User: The target is a YEATS domain-containing protein from teleost fish, possibly just one domain of it: PPHQCTVQVKLELGHRAQLRKKVTSEGFTHDWMVFVRGPETGDIQHFVDKVVFRLHESFPKPKRVCKEPPYKVEESGYAGFLMPIEVYFKNKEEPRKVCFNYDLFLNLEGNPPVNHLRCEKLTFNNPTKEFRRKLIKAGGVR

The starting design is a 63-residue minibinder: MKIEFDLEEAQQRAARRPNGIITAIVDVEMPDGSWRYYPALLRFDRDLELLSLELLGPAPKPQ

The two are predicted to dock like this:
């Protein structure tokens, strides 16, 4: 039968949040940072075109685009929200992207700072030769 | 005083928390009829029914 090819890559999504010493004039109580990265053994830029972080509408310019690493957003805020994160691939066919609904939660007062990691595995079935090379360069495994 | 928020989103987030407690951004109707965003502490029971909502931070400024 024709040879089937499956390539798996890992993504790490995460965030940190901590209480500010001083509340901002806008009423923000926390600083946070959200990110998308590869594991230490790979470089996801080989297959990732861009990452889009969709912040709550209360933020100015809530669509935040990172066209190159580091894929991250640093902000100040006052409450948690669900953040869609879209990871676009350097792929000429479907899938062109994946979307994760990321819970950007803040530590409650009195609790330690947040340092959260969410590990995701992406599986590409029968990728084109061109895209497969990018996945393998990024540390993808068959 | 009216307070609005995306209940389904809040329920999804609360289901992921071990104690059903989240902070969320809510929309609060001011005395003049305008709406402002506020942080709130939401507490849900095991069936994801809202038990309490507490506005956080200072009182809204008058118009």
């Amino acid at each position: 039968p024709p040879h089937q090819c499956t390539v798996q890559v890992k993504l790490e999504l995460g965030h940190r949040a901590q209480l500010r010493k001083k509340v901002t004039s806008e009423g923000f109580t926390h600083d946070w940072m959200v990110f998308v990265r590869g594991p230490e053994t790979g470089d996801i830029q080989h297959f990732v075109d861009k990452v889009v972080f969709r912040l709550h509408e209360s933020f100015p310019k809530p669509k935040r685009v990172c066209k190159e690493p580091p894929y991250k957003v640093e902000e100040s805020g006052y409450a948690g929200f669900l953040m869609p994160i879209e990871v676009y691939f350097k792929n000429k066919e479907e899938p062109r992207k994946v979307c994760f609904n990321y819970d950007l939660f803040l530590n409650l007062e009195g609790n330690p700072p947040v340092n959260h990691l969410r590990c995701e595995k992406l599986t590409f079935n029968n990728p084109t030769k061109e895209f497969r090379r990018k996945l393998i360069k990024a540390g993808g495994v068959r | 005083m009216k307070i609005e928020f995306d209940l389904e989103e809040a329920q999804q987030r609360a289901a992921r928390r071990p104690n059903g407690i989240i902070t969320a951004i809510v929309d609060v109707e001011m005395p003049d009829g305008s709406w402002r965003y506020y942080p709130a502490l939401l507490r849900f029971d095991r069936d994801l029914e809202l038990l309490s909502l507490e506005l956080l931070g200072p009182a809204p400024k008058p118009q």

Where is the site?

Expert: It spans the target's strand residues Phe81, Leu82, Asn101, Asp103 and Leu104, and its loop residues His56 to Ser58, Tyr78 to Gly80, Phe105, Leu106 and Leu108. All structures and binding effects here are predicted by computation, not measured. Each design changes the parent, the best binder so far in the predictions.

User: What does Tyr37Asp do to the starting design?

Expert: Tyr37, on the binder's third strand, lies against the target's His56, Glu57 and Ser58 and hydrogen-bonds to Glu57. The design underperforms badly in silico. Aspartate only grazes the target, so the likely costs are the lost ring and a negative charge near Glu57.

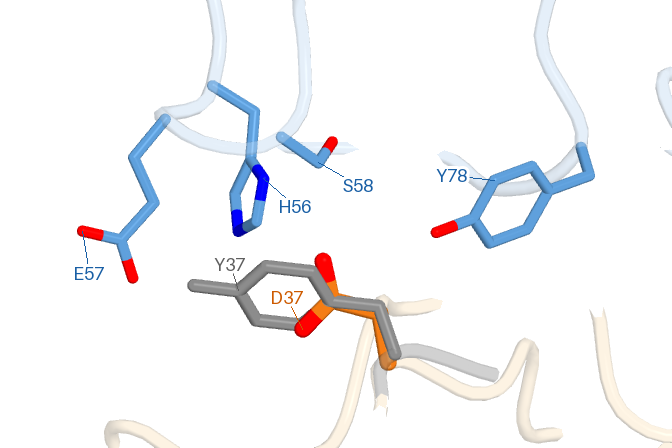
Tyr37Asp, with the old side chain gray, the new one orange, and the target's His56, Glu57, Ser58 and Tyr78 blue. Here and below, any dashes link polar atoms that lie close in one sampled model; a bond that most other predictions lack is treated as absent in the text.

User: And Pro39Arg?

Expert: Pro39, on the same strand, rests on the target's Tyr78. The predicted effect is strongly negative. Arginine keeps that contact and adds a hydrogen bond to Tyr78's backbone, and the binder's Ala59 and Pro60 also reach the target. These contacts don't explain the loss; proline's compact, rigid shape may matter.

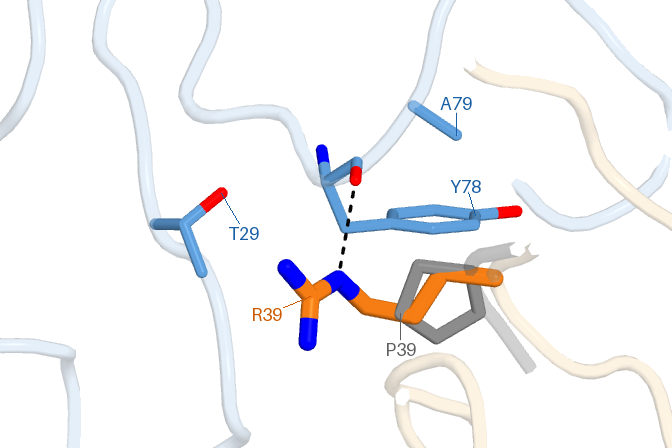
Pro39Arg beside the target's Thr29, Tyr78 and Ala79.

User: What about Arg13Gln?

Expert: From the binder's first helix, Arg13 packs against the target's Gly80, Phe81, Leu82 and Asp103, hydrogen-bonds to Gly80's backbone and forms a salt bridge with Asp103. This is a far poorer predicted binder, with no reliable placement on the target. Glutamine is shorter and neutral, and probably cannot replace that network.

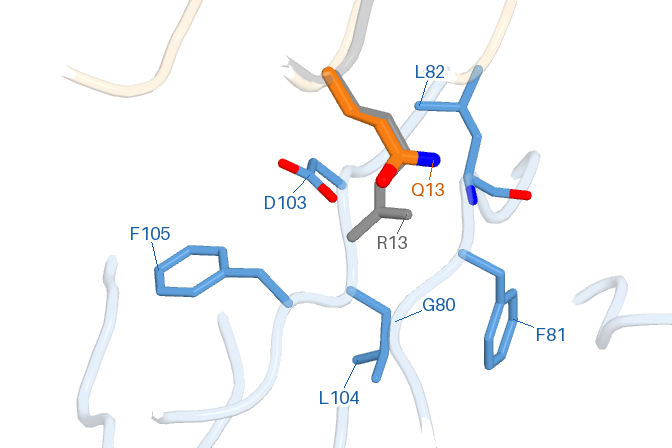
Arg13Gln laid onto the parent's pose, near the target's Gly80 to Leu82 and Asp103 to Phe105.

User: How does Ala24Pro fare?

Expert: Ala24, on the binder's second strand, only brushes the target's Ala79 and Gly80. The design underperforms by a wide margin in silico. Proline makes the same light contact and the binder's Ile25 gains Ala79, but neighboring Thr23 loses its packing on Ala79 and a hydrogen bond to Gly80's backbone. Proline probably distorts the strand where it pairs with the target.

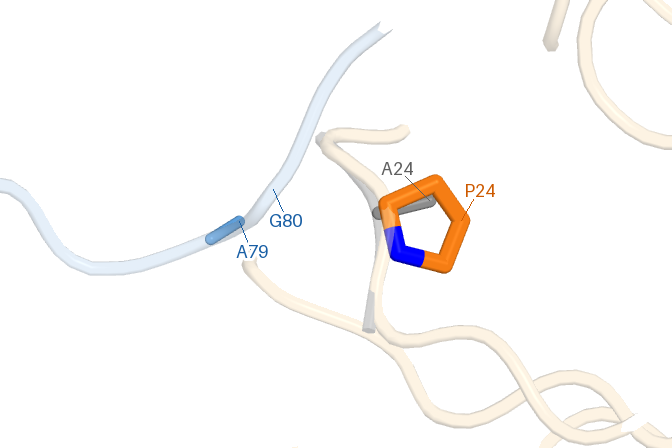
Ala24Pro next to the target's Ala79 and Gly80.

User: What happens with Ile21Val + Ala24Met + Ile25Val?

Expert: All sit on the second strand. Ile21 grazes the target's Leu108 and Ala24 its Ala79 and Gly80, while Ile25 nestles against His56, Tyr78 and Phe81. The predicted effect is negative. Val21 and Met24 remain marginal, Val25 misses Phe81, and the binder's Tyr37 loses His56, though its Glu9 gains a hydrogen bond to Leu82's backbone. Thinner packing is a plausible cause, but no change is isolated.

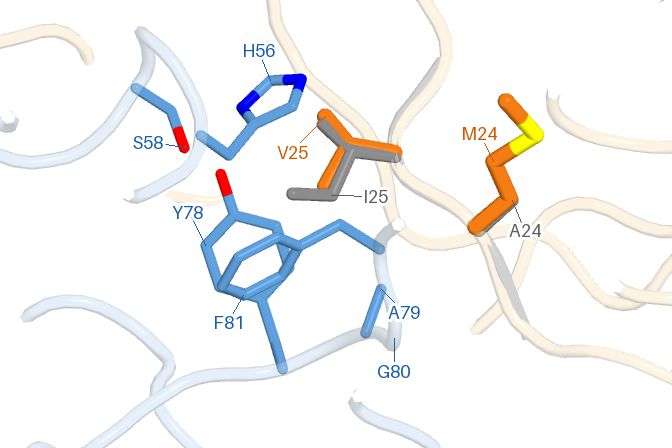
Ile25Val and Ala24Met by the target's His56, Ser58 and Tyr78 to Phe81.

User: And Tyr37His?

Expert: Tyr37 covers the target's His56 to Ser58 and hydrogen-bonds to Glu57. The predicted effect is about neutral, and the parent stays. Histidine keeps the packing on Glu57 and Ser58 but loses His56 and the hydrogen bond, while the binder's Glu9 bonds to Leu82's backbone. A flat ring may matter more here than tyrosine's hydroxyl.

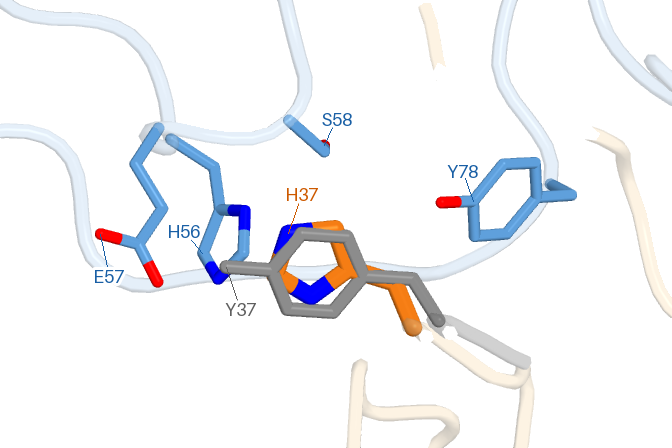
Tyr37His with the target's His56, Glu57, Ser58 and Tyr78.

User: What does Ile25Glu do?

Expert: Ile25 sits against the target's His56, Tyr78 and Phe81. The design is a much poorer predicted binder, and its position on the target is uncertain. Burying a carboxylate among these rings would probably cost it water without supplying a good partner.

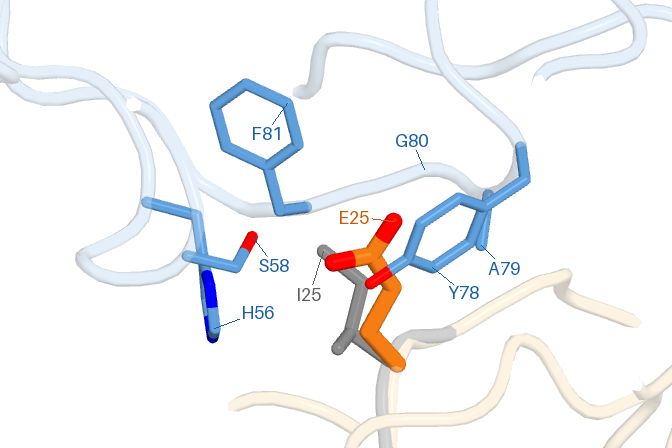
Ile25Glu laid onto the parent's pose, among the target's His56, Ser58 and Tyr78 to Phe81.

User: How about Asp27Lys?

Expert: Asp27, further along the second strand, has no consistent contact with the target. The design outperforms the parent in silico and replaces it. Lysine only just reaches the target's Glu57, so the likely benefit is electrostatic: a positive charge replaces a negative one near an acidic side chain.

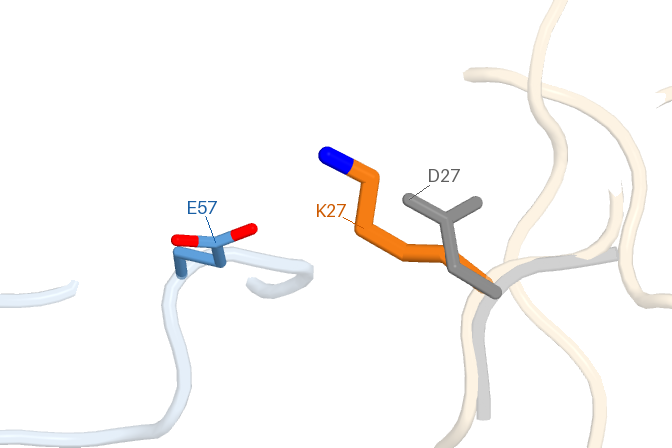
Asp27Lys near the target's Glu57.

User: And Ile25Asp?

Expert: In this parent, Ile25 contacts the target's His56, Tyr78 and Ala79. The predicted effect is large and negative, and no dependable pose emerges. As with glutamate, a charge seems ill suited to this largely aromatic patch.

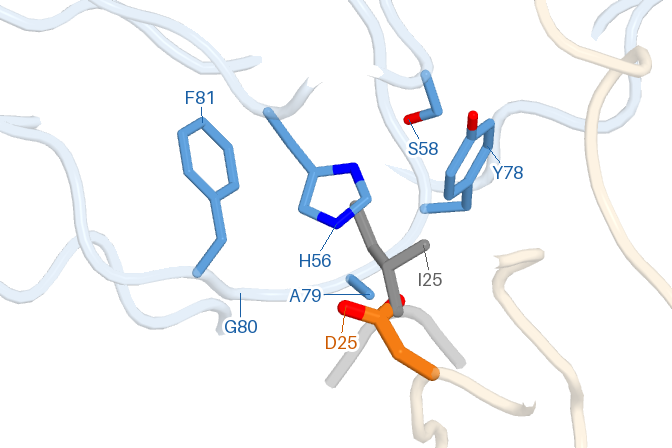
Ile25Asp with the target's His56, Ser58 and Tyr78 to Phe81.

User: What comes of Gln12Tyr + Arg16Glu + Tyr38Trp?

Expert: On the first helix, Gln12 skims the target's Leu82, and Arg16 hydrogen-bonds to Asn101's backbone but lies near the target's like-charged Arg118. Tyr38, on the third strand, grazes Tyr78. This is a better predicted binder, and all three changes carry forward. Tyr12 packs against Leu82, Glu16 has no lasting contact, and Trp38 still only grazes Tyr78. Added hydrophobic packing and relief of repulsion could both help, but the credit cannot be divided.

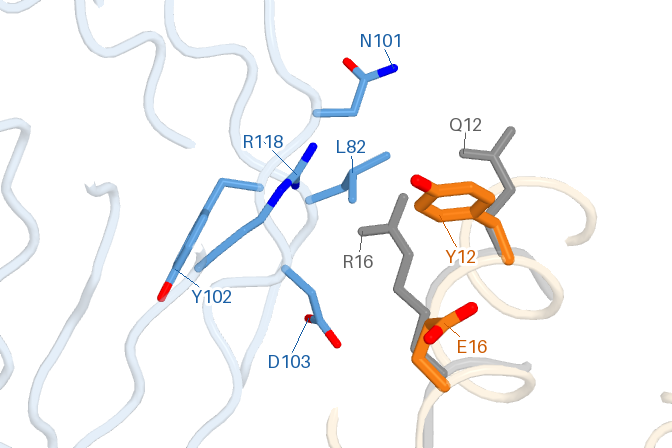
Gln12Tyr and Arg16Glu by the target's Leu82, Asn101 to Asp103 and Arg118.

User: What about Arg13Met?

Expert: Arg13 lies along the target's Gly80 to Leu82, bonding to Gly80's backbone and pairing with Asp103. The design underperforms in silico. Methionine preserves the packing but makes neither the hydrogen bond nor the salt bridge, which suggests that a long side chain does only part of the job.

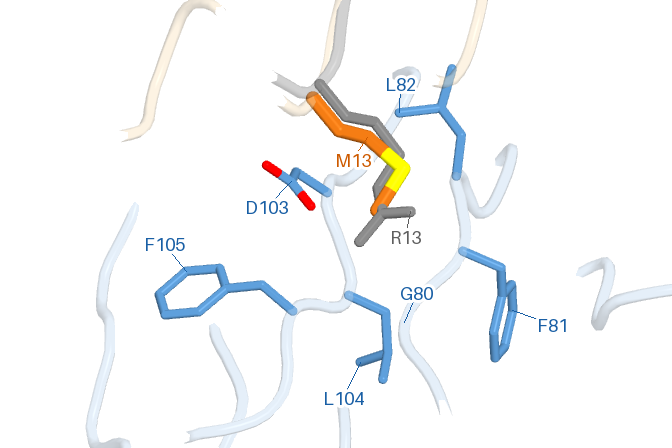
Arg13Met against the target's Gly80 to Leu82 and Asp103 to Phe105.

User: And Arg13His + Thr23Tyr + Lys27Asp?

Expert: Arg13 links the target's Gly80 and Asp103. Thr23 packs on the target's Ala79 and hydrogen-bonds to Gly80, including backbone to backbone, and Lys27 brushes Glu57. The predicted effect is severely negative, with no trustworthy pose. Losing arginine, adding bulk at the strand pairing and restoring the acid could each contribute.

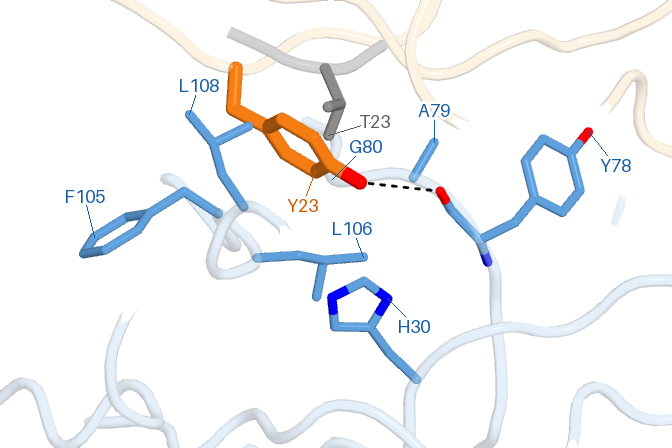
Thr23Tyr near the target's His30, Tyr78 to Gly80, Phe105, Leu106 and Leu108.

User: How does Glu4Arg fare?

Expert: Glu4, on the binder's first strand, makes no regular contact with the target. The design outperforms in silico and becomes the parent. Arg4 makes none either, but the binder's Lys27 now forms a salt bridge with the target's Glu57. Any link is indirect, perhaps through overall charge or a small shift in the fold.

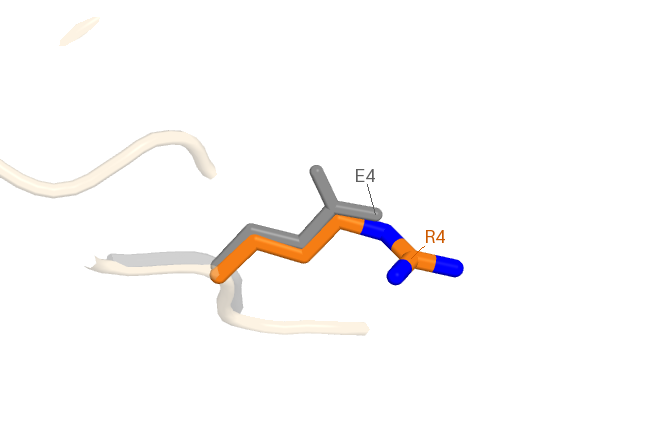
Glu4Arg, with no target residue close enough to be drawn.

User: What does Arg13Asn do?

Expert: Arg13 still spans the target's Gly80 to Leu82 and Asp103. The result is a far poorer predicted binder. Asparagine touches Leu82 and Asp103 but loses Gly80, Phe81 and the salt bridge, presumably for lack of length and charge. New packing by the binder's Tyr12 on Asn101 and Pro60 on Tyr78 does not compensate.

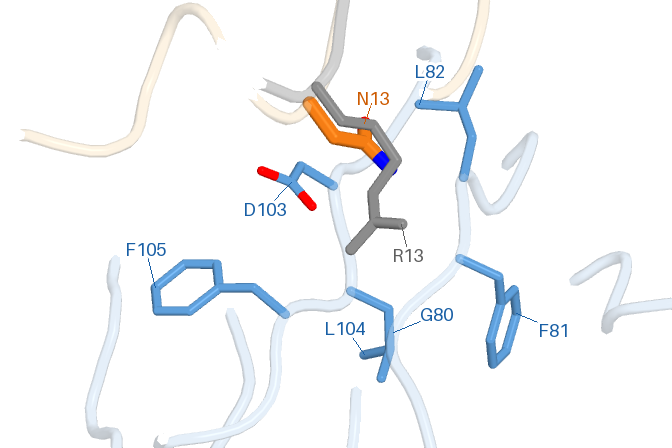
Arg13Asn beside the target's Gly80 to Leu82 and Asp103 to Phe105.

User: And Pro39Leu?

Expert: Pro39 leans on the target's Tyr78. The design underperforms heavily in silico and has no convincing placement. Hydrophobicity alone seems insufficient; proline's small ring or its restraint on the backbone may be what fits.

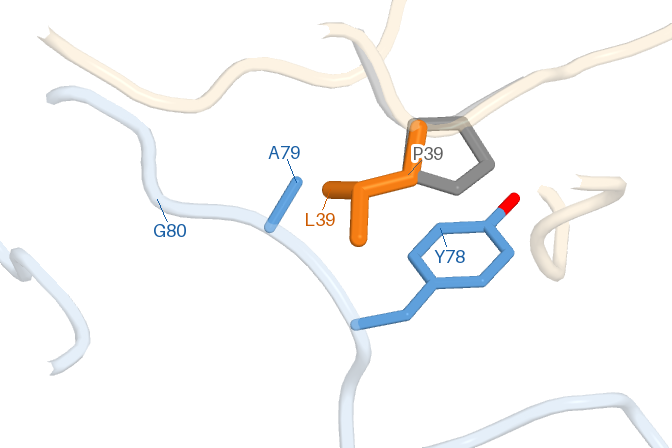
Pro39Leu laid onto the parent's pose, by the target's Tyr78, Ala79 and Gly80.

User: What about Tyr37Val?

Expert: Tyr37 stretches across the target's His56 to Ser58, with a hydrogen bond to Glu57. The predicted effect is negative. Valine retains only Ser58, and the binder's Ile25 loses Tyr78. Valine probably covers too little of the loop, whereas histidine's ring still reaches Glu57.

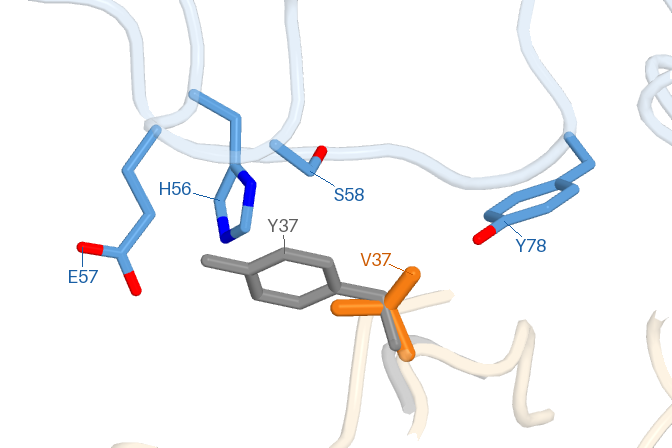
Tyr37Val with the target's His56, Glu57, Ser58 and Tyr78.

User: How does Arg13Ser do?

Expert: Arg13 packs from the target's Gly80 across to Asp103, with polar bonds to both. This is a much poorer predicted binder. Serine keeps just a hydrogen bond to Asp103, and the binder's Arg17 loses its own salt bridge there. Although its Ile21 and Ile25 gain packing, serine is probably too small to fill the space.

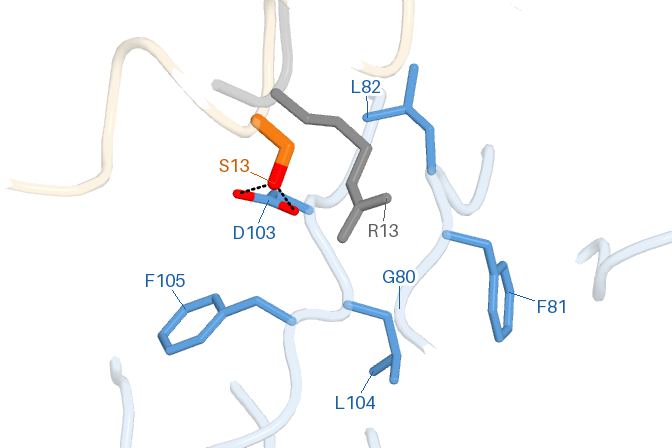
Arg13Ser near the target's Gly80 to Leu82 and Asp103 to Phe105.

User: And Pro39Arg on this parent?

Expert: Pro39 still rests on the target's Tyr78. The predicted effect is again strongly negative. Arginine packs on Tyr78 and bonds to its backbone, and the binder's Ala59 gains contact with it too. The contacts leave the loss unexplained, but together with leucine the result points to proline's shape.

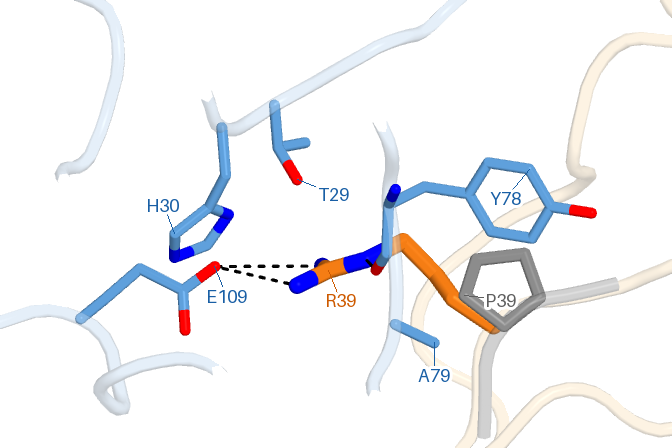
Pro39Arg among the target's Thr29, His30, Tyr78, Ala79 and Glu109.

User: Which design is best overall?

Expert: The one carrying Glu4Arg + Gln12Tyr + Arg16Glu + Asp27Lys + Tyr38Trp. It is a far better predicted binder than the start, with a confidently modelled interface.

Its sequence is: MKIRFDLEEAQYRAAERPNGIITAIVKVEMPDGSWRYWPALLRFDRDLELLSLELLGPAPKPQ

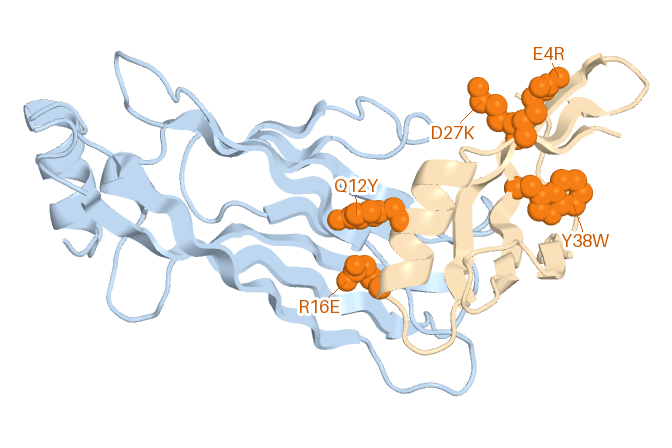
The final complex, with the target pale blue, the binder pale orange and side chains that differ from the start as orange spheres.

User: What does this target want from a binder?

Expert: The predictions favor arginine at binder position 13, with the length and charge to join the target's Gly80 backbone to Asp103, which the binder's Arg17 also pairs with. They favor an undistorted second strand, with Thr23 bonded to the target's Gly80 and a hydrophobic Ile25 against His56 and Tyr78. Position 37 suits a ring, tyrosine or histidine, over the target's Glu57 and Ser58, and position 39 suits proline against Tyr78.

Around that core, they favor a positive charge at binder position 27, near the target's Glu57. Arg4 helps without direct contact, while Tyr12 on the target's Leu82, Glu16 and Trp38 are supported only as a group. They disfavor acids at 25 or 37, valine at 37, proline at 24, arginine or leucine at 39, and shorter or neutral replacements for Arg13.